Client: The target is methylated-DNA--[protein]-cysteine S-methyltransferase from Actinomycetota.

Target sequence: MTTTLHHLSVPTPTTPLTVLLDGNTVVASGFASADALRERLSEPTALVAAPADHPVGTALRAWLAGDEGALDRVEVSQPGTDFQQQVWAALRAIPAGRTRSYGEVAAAVGRPGASRAVGSACARNRLAPFVPCHRVLPADGATGAYAWGADVKRWLLDAEASATT

Starting minibinder: MDAYERLKRYLEEKGLIDRLVEYYLRFLENNRETGSKNLEDLEVAMAMLRRLYKKKRGDDPEVMRELERYLKEIEREMSQ

This is the structural model for those sequences.
Amino acid sequence: MTTTLHHLSVPTPTTPLTVLLDGNTVVASGFASADALRERLSEPTALVAAPADHPVGTALRAWLAGDEGALDRVEVSQPGTDFQQQVWAALRAIPAGRTRSYGEVAAAVGRPGASRAVGSACARNRLAPFVPCHRVLPADGATGAYAWGADVKRWLLDAEASATT
Amino acid sequence: MDAYERLKRYLEEKGLIDRLVEYYLRFLENNRETGSKNLEDLEVAMAMLRRLYKKKRGDDPEVMRELERYLKEIEREMSQ
């Protein structure tokens, strides 16, 4: 059986952002083509273009225009362990313009000392930037790794800092 | 040279380009190359540049006036 998802992409100042949608719920997203995101799914998936007026597309354009809260209002879903889900929820609580260390996230989910496991959960996040793993940095303040590239992570951080100051 | 190129040169000559500005100039360039179908995206990119320069240089009326002039010229060129 082949799953069917809608897709839409919006241009960004970096790589275009694509979302894969089940109704109004984002089930995969990233700074890549729809085909590239589909290749990362475990099941055969057919893609159909989303309607031009899809409400997630509207939210993405509001976000690009500076409404940092627009992405928080979008329903998202991804599979993961209980710990991964706790980490991703903690990430979503980090406001735009703020950052946390991996250790701070580990403490926030009740597992101080689990910075490595937090890093692994960030790496497995399928919902950038809706689940904002770009807001987690190494303790030394370096930009750190990002699945979609350092340029994208730096842009997201710079834009969010500018909008809140 | 078109209005986008003139804006970029103006900002370069004034030393007004930093990394965040470069991102939004690149956004304008990408939307310019994809044609008139992306007028909403172009408007988003222009809105972000206006907000950024208002925050950085809002007390400099020359910079704000020139920015607005170039952005309006870009919009007119893209809608032709």

Consultant: Every structure and outcome here is a computed prediction, with no measurement behind it.

Client: Is F27Q in the binder a favourable replacement for binding?

Consultant: No, it is predicted to be unfavourable. F27 lies against the target's loop residues P11, T12 and P13, and with glutamine the binder cannot be placed reliably. A flexible amide is probably a poor substitute for an aromatic face against prolines. The starting sequence remains the working design.

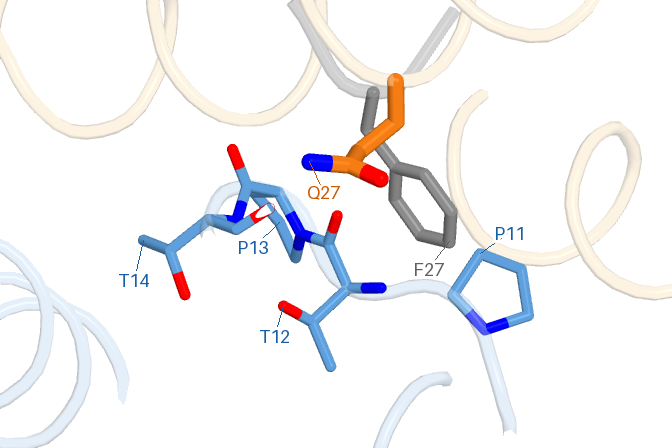
F27Q laid onto the earlier pose, with the old side chain gray, the new one orange, and target P11, T12, P13 and T14 blue. These views use one predicted model apiece and draw its polar contacts as dashes; the text follows the consensus of the predictions, so the two can differ.

Client: Is the T34E variant an improvement or a regression?

Consultant: Neither; its predicted binding is on par. Neither threonine nor glutamate holds a contact with the target from this spot on binder helix 2, and T34 stays.

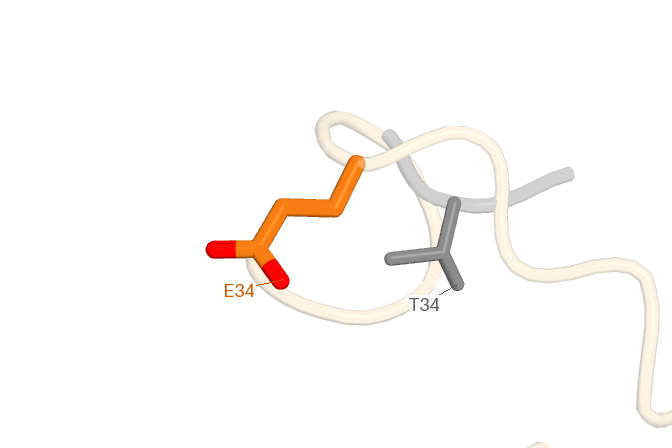
T34E, with no target residue close enough to draw.

Client: Is N31V expected to keep, gain or lose binding?

Consultant: It is expected to gain a great deal, and becomes the working design. N31, on helix 2, has no stable partner, whereas valine rests against target P11, plausibly because its small nonpolar side chain suits the proline ring. Elsewhere, binder F27 reaches target L64, binder Y23 trades target T14 and D151 for a hydrogen bond and packing with D158, and binder L20 eases off target A159.

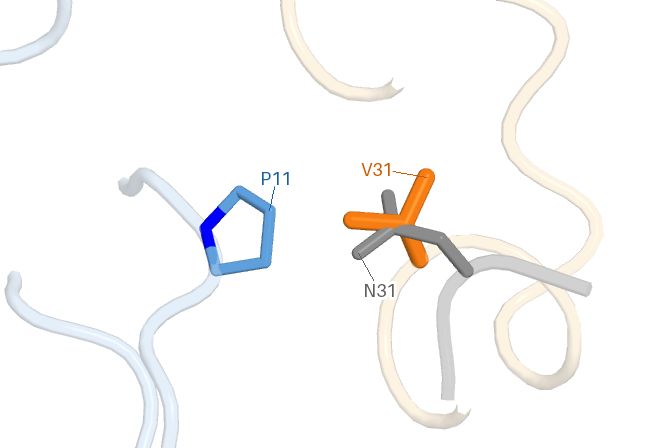
N31V beside target P11.

Client: Does L52H strengthen or weaken the complex?

Consultant: It weakens the modelled complex, so L52 stays. Neither side chain steadily touches the target from this helix 3 position, so the effect may be indirect: binder Y23 loses target D158, and binder Y24 loses target P13.

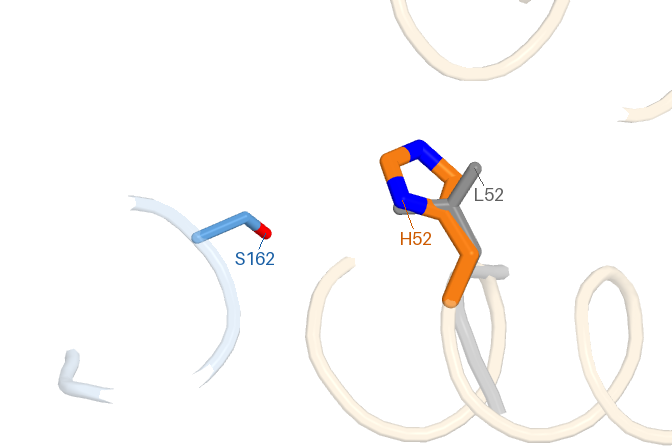
L52H with target S162.

Client: Will M48L let the binder engage the target more strongly?

Consultant: No, less strongly in the prediction. Both side chains reach from helix 3 to the target's helical L64 and A65, but the hydrogen bonds from binder Y23 to target D158 and binder Y24 to target W155 disappear. Branched leucine may seat the binder differently from flexible methionine, which is retained.

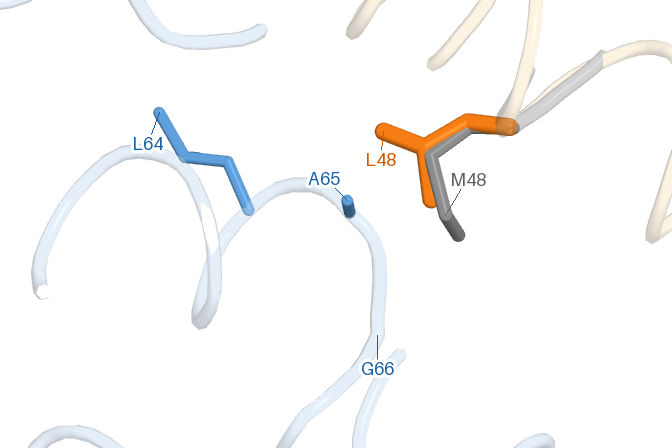
M48L with target L64, A65 and G66.

Client: Is Y23F a favourable change?

Consultant: No, it is computed to be unfavourable. Y23, on helix 2, hydrogen-bonds to target D158 and the backbone of W155. Phenylalanine still meets target P13 and W155 and adds T14 and D151, but has no hydroxyl for those bonds. The extra packing apparently cannot compensate, and tyrosine stays.

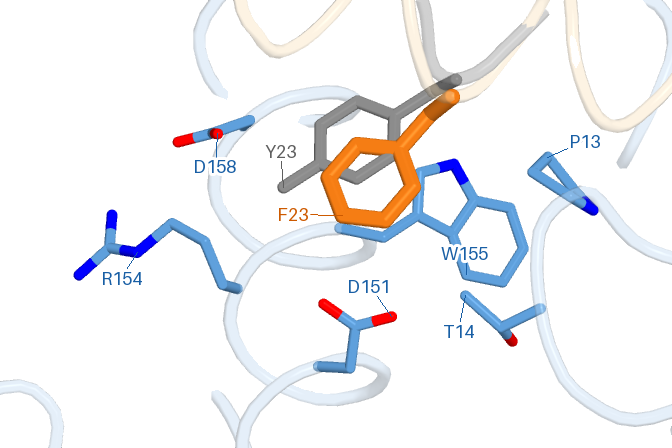
Y23F among target P13, T14, D151, R154, W155 and D158.

Client: Does E22K improve on the working design or set it back?

Consultant: Neither; the prediction is about level, and E22 remains. Neither residue engages the target from this helix 2 position, which may be why reversing the charge matters so little.

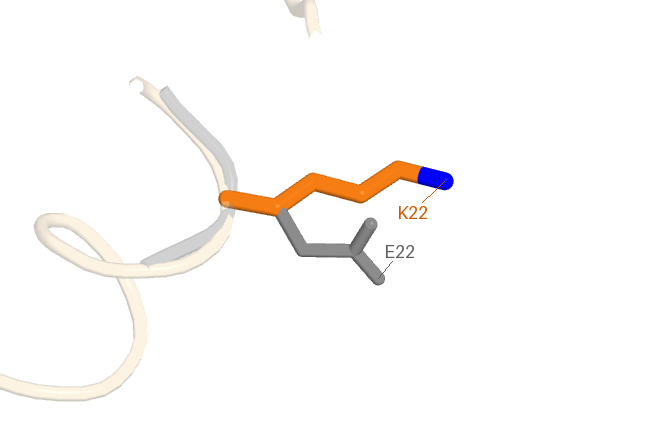
E22K, with no target residue within drawing range.

Client: Should I expect R26K to keep, gain or lose binding?

Consultant: Expect it to keep binding. R26, on helix 2, forms a salt bridge with target D151 and a hydrogen bond to the backbone of P13, while lysine only grazes P13. Those links seem dispensable, though a new contact between binder L20 and target S162 may offset their loss. R26 stays.

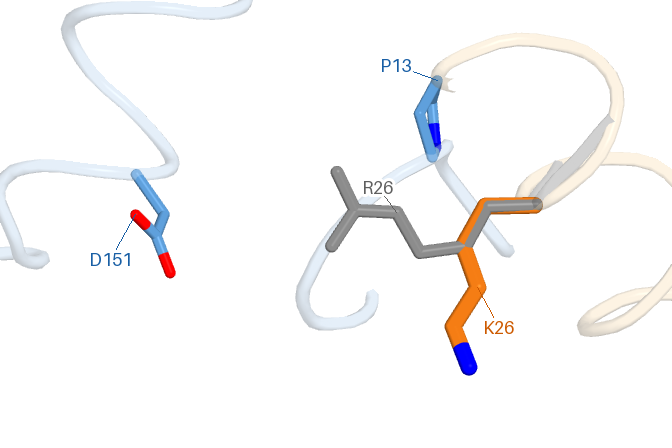
R26K with target P13 and D151.

Client: Does K56H make the complex stronger or weaker?

Consultant: Neither, as modelled. Lysine and histidine both lack a lasting target contact here on helix 3. Binder L20 settles against target S162 without evident benefit, and K56 is kept.

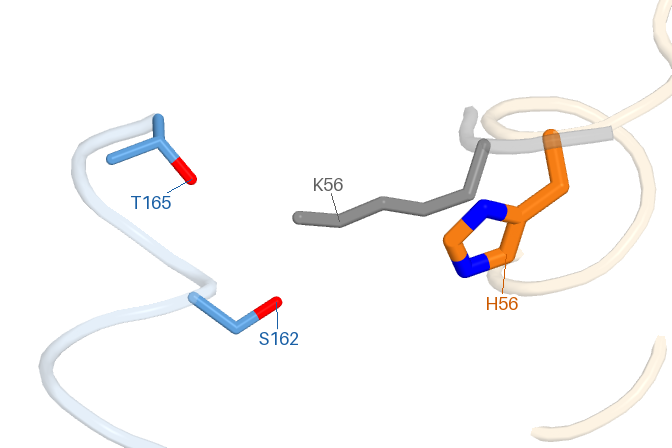
K56H with target S162 and T165.

Client: Will Y24V give a firmer hold on the target?

Consultant: No, a weaker hold is predicted, so Y24 stays. From helix 2, it leans on target P13 and hydrogen-bonds to W155. Valine does neither, presumably because it is short and has no hydroxyl. Binder Y23 and F27 also lose target D158 and L64, respectively.

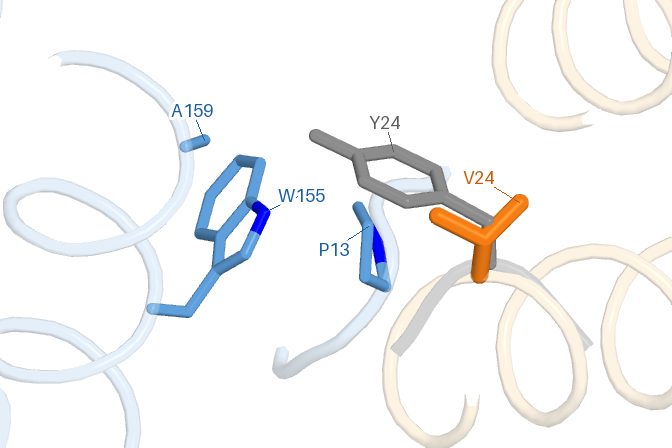
Y24V with target P13, W155 and A159.

Client: Would V31E be favourable for binding?

Consultant: No, it is predicted to be strongly unfavourable. Glutamate only skims target P11, where valine sits closely. Binder Y23 returns from target D158 to T14 and D151, and binder F27 leaves target L64. With asparagine and glutamate both far behind valine, this site appears to want a nonpolar group. V31 stays.

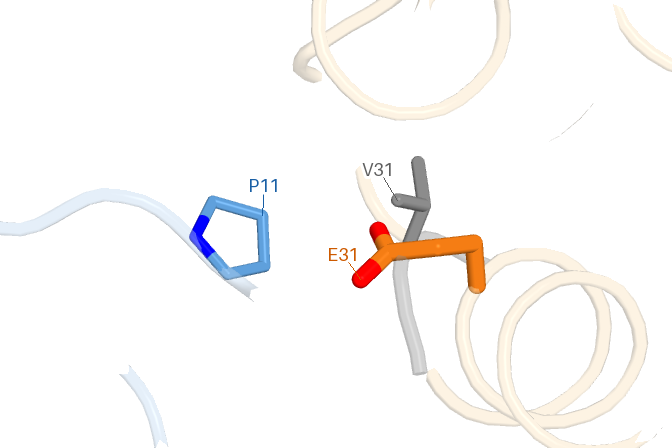
V31E beside target P11.

Client: Is E40Y a step forward or back for binding?

Consultant: A large step back in the prediction, so E40 stays. Both residues lie against target R61 from helix 3, so the contacts do not explain the drop. Losing a negative charge beside arginine is one possible cause.

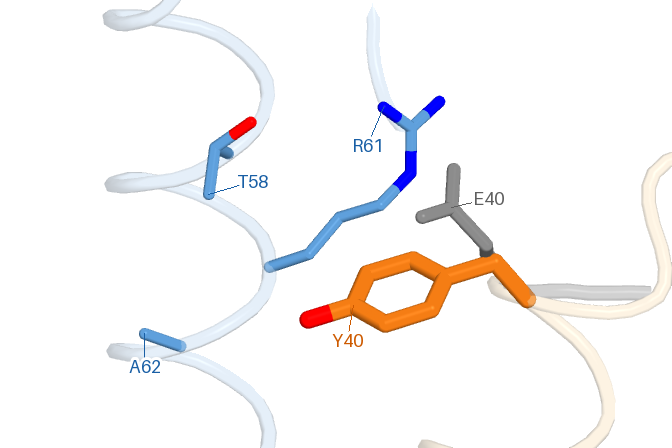
E40Y with target T58, R61 and A62.

Client: Is the N30Q variant likely to keep, gain or lose binding?

Consultant: It is expected to lose binding. N30, on helix 2, hydrogen-bonds to the backbone of target T12, which glutamine merely brushes. The extra methylene probably carries the amide out of position. Binder Y23 and Y24 also lose their respective bonds to target D158 and W155. N30 is retained.

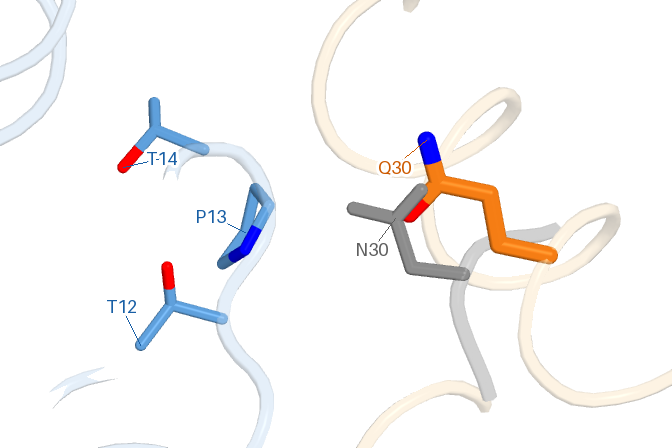
N30Q with target T12, P13 and T14.

Client: Does L20Q strengthen or weaken the complex?

Consultant: It greatly weakens the predicted complex. L20, on helix 2, only lightly touches the target helix at D158, A159 and S162, yet glutamine leaves no dependable binding arrangement. Such faint contacts hardly explain this; leucine may also support the binder's own fold. It stays.

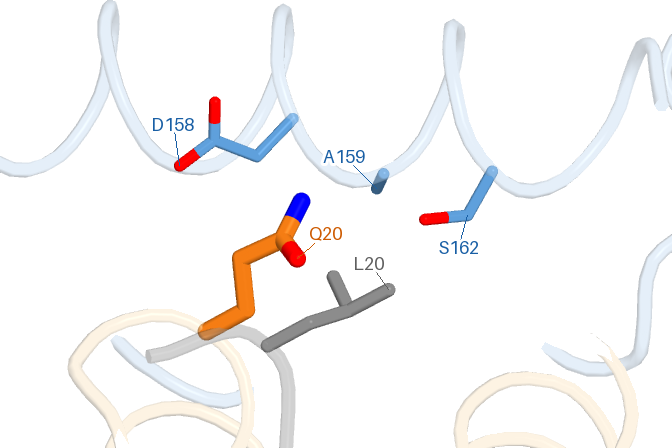
L20Q with target D158, A159 and S162.

Client: Will F27Y let the binder engage more strongly?

Consultant: Yes, more strongly as modelled, and it joins N31V in the working design. Tyrosine keeps the ring's contacts with target P11, T12, P13 and L64, consistent with a need for an aromatic residue. Binder R19 also no longer sits close to the like-charged target R154. That may help, but the hydroxyl shows no new bond to the target, so the cause is uncertain.

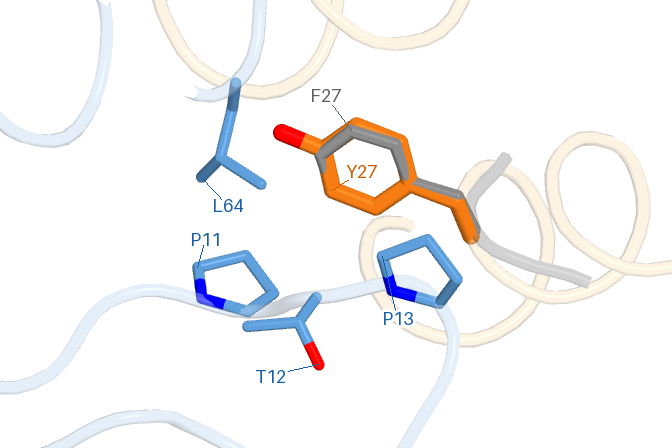
F27Y with target P11, T12, P13 and L64.

Client: Is D41Y a favourable replacement?

Consultant: No, the prediction is unfavourable. D41, on helix 3, touches target P11 and forms a salt bridge with R61. Tyrosine spreads across target V10, P11, R61 and L64, but the bridge is gone and binder Y27 loses target L64. Charge pairing seems worth more than bulk here, and D41 stays.

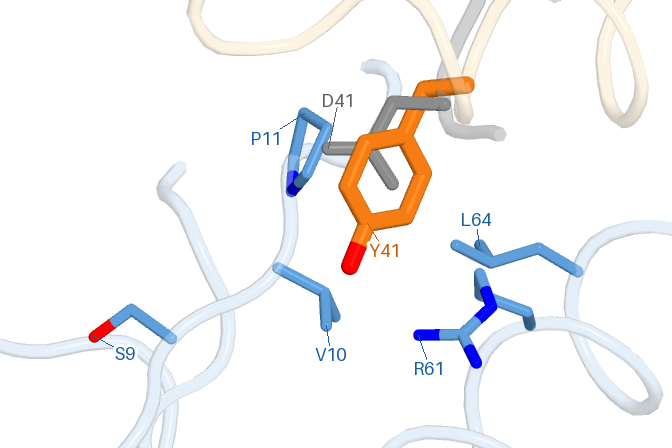
D41Y with target S9, V10, P11, R61 and L64.

Client: Is K56R an improvement or a regression?

Consultant: Neither; computed binding is on par, and K56 stays. Like lysine and histidine, arginine finds no regular partner on the target. Binder K55 loses its hydrogen bond to the backbone of target S162 at no apparent cost.

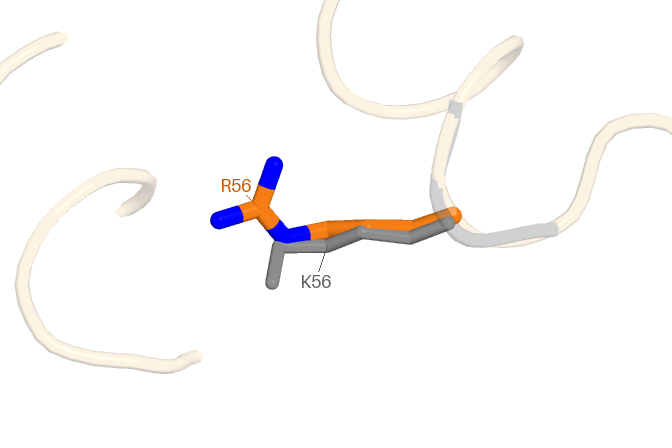
K56R, with no target residue near enough to show.

Client: Which design comes out best overall?

Consultant: N31V+F27Y, which has a confidently modelled interface and is predicted to bind far better than the start.

Its sequence: MDAYERLKRYLEEKGLIDRLVEYYLRYLENVRETGSKNLEDLEVAMAMLRRLYKKKRGDDPEVMRELERYLKEIEREMSQ

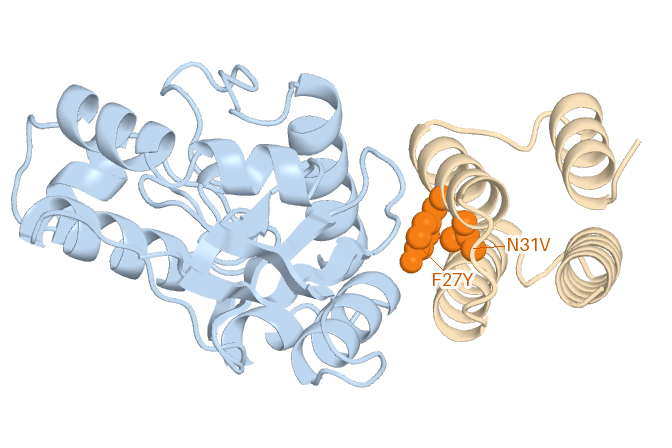
The whole final complex, with the target pale blue, the binder pale orange and the N31V+F27Y side chains as orange spheres.

Client: What does this target want from a binder?

Consultant: The predictions favour covering the target's P11 to P13 loop from helix 2, with a small nonpolar valine at 31, an aromatic ring at 27, preferably tyrosine, and the short amide of N30. They also favour binder Y23 and Y24, which hydrogen-bond to target D158 and W155, and leucine at 20.

On helix 3, they favour acidic E40 and D41 beside target R61, and methionine at 48 against target L64 and A65. Binder R19, V44, R51 and K55 also make contacts, but no variant tests them.

The changes to avoid are glutamine at binder positions 20, 27 or 30, a polar residue at 31, removing the tyrosines at 23 or 24, exchanging the acids at 40 or 41 for tyrosine, leucine at 48 and histidine at 52. The replacements tried at 22, 26, 34 and 56 leave predicted binding about the same.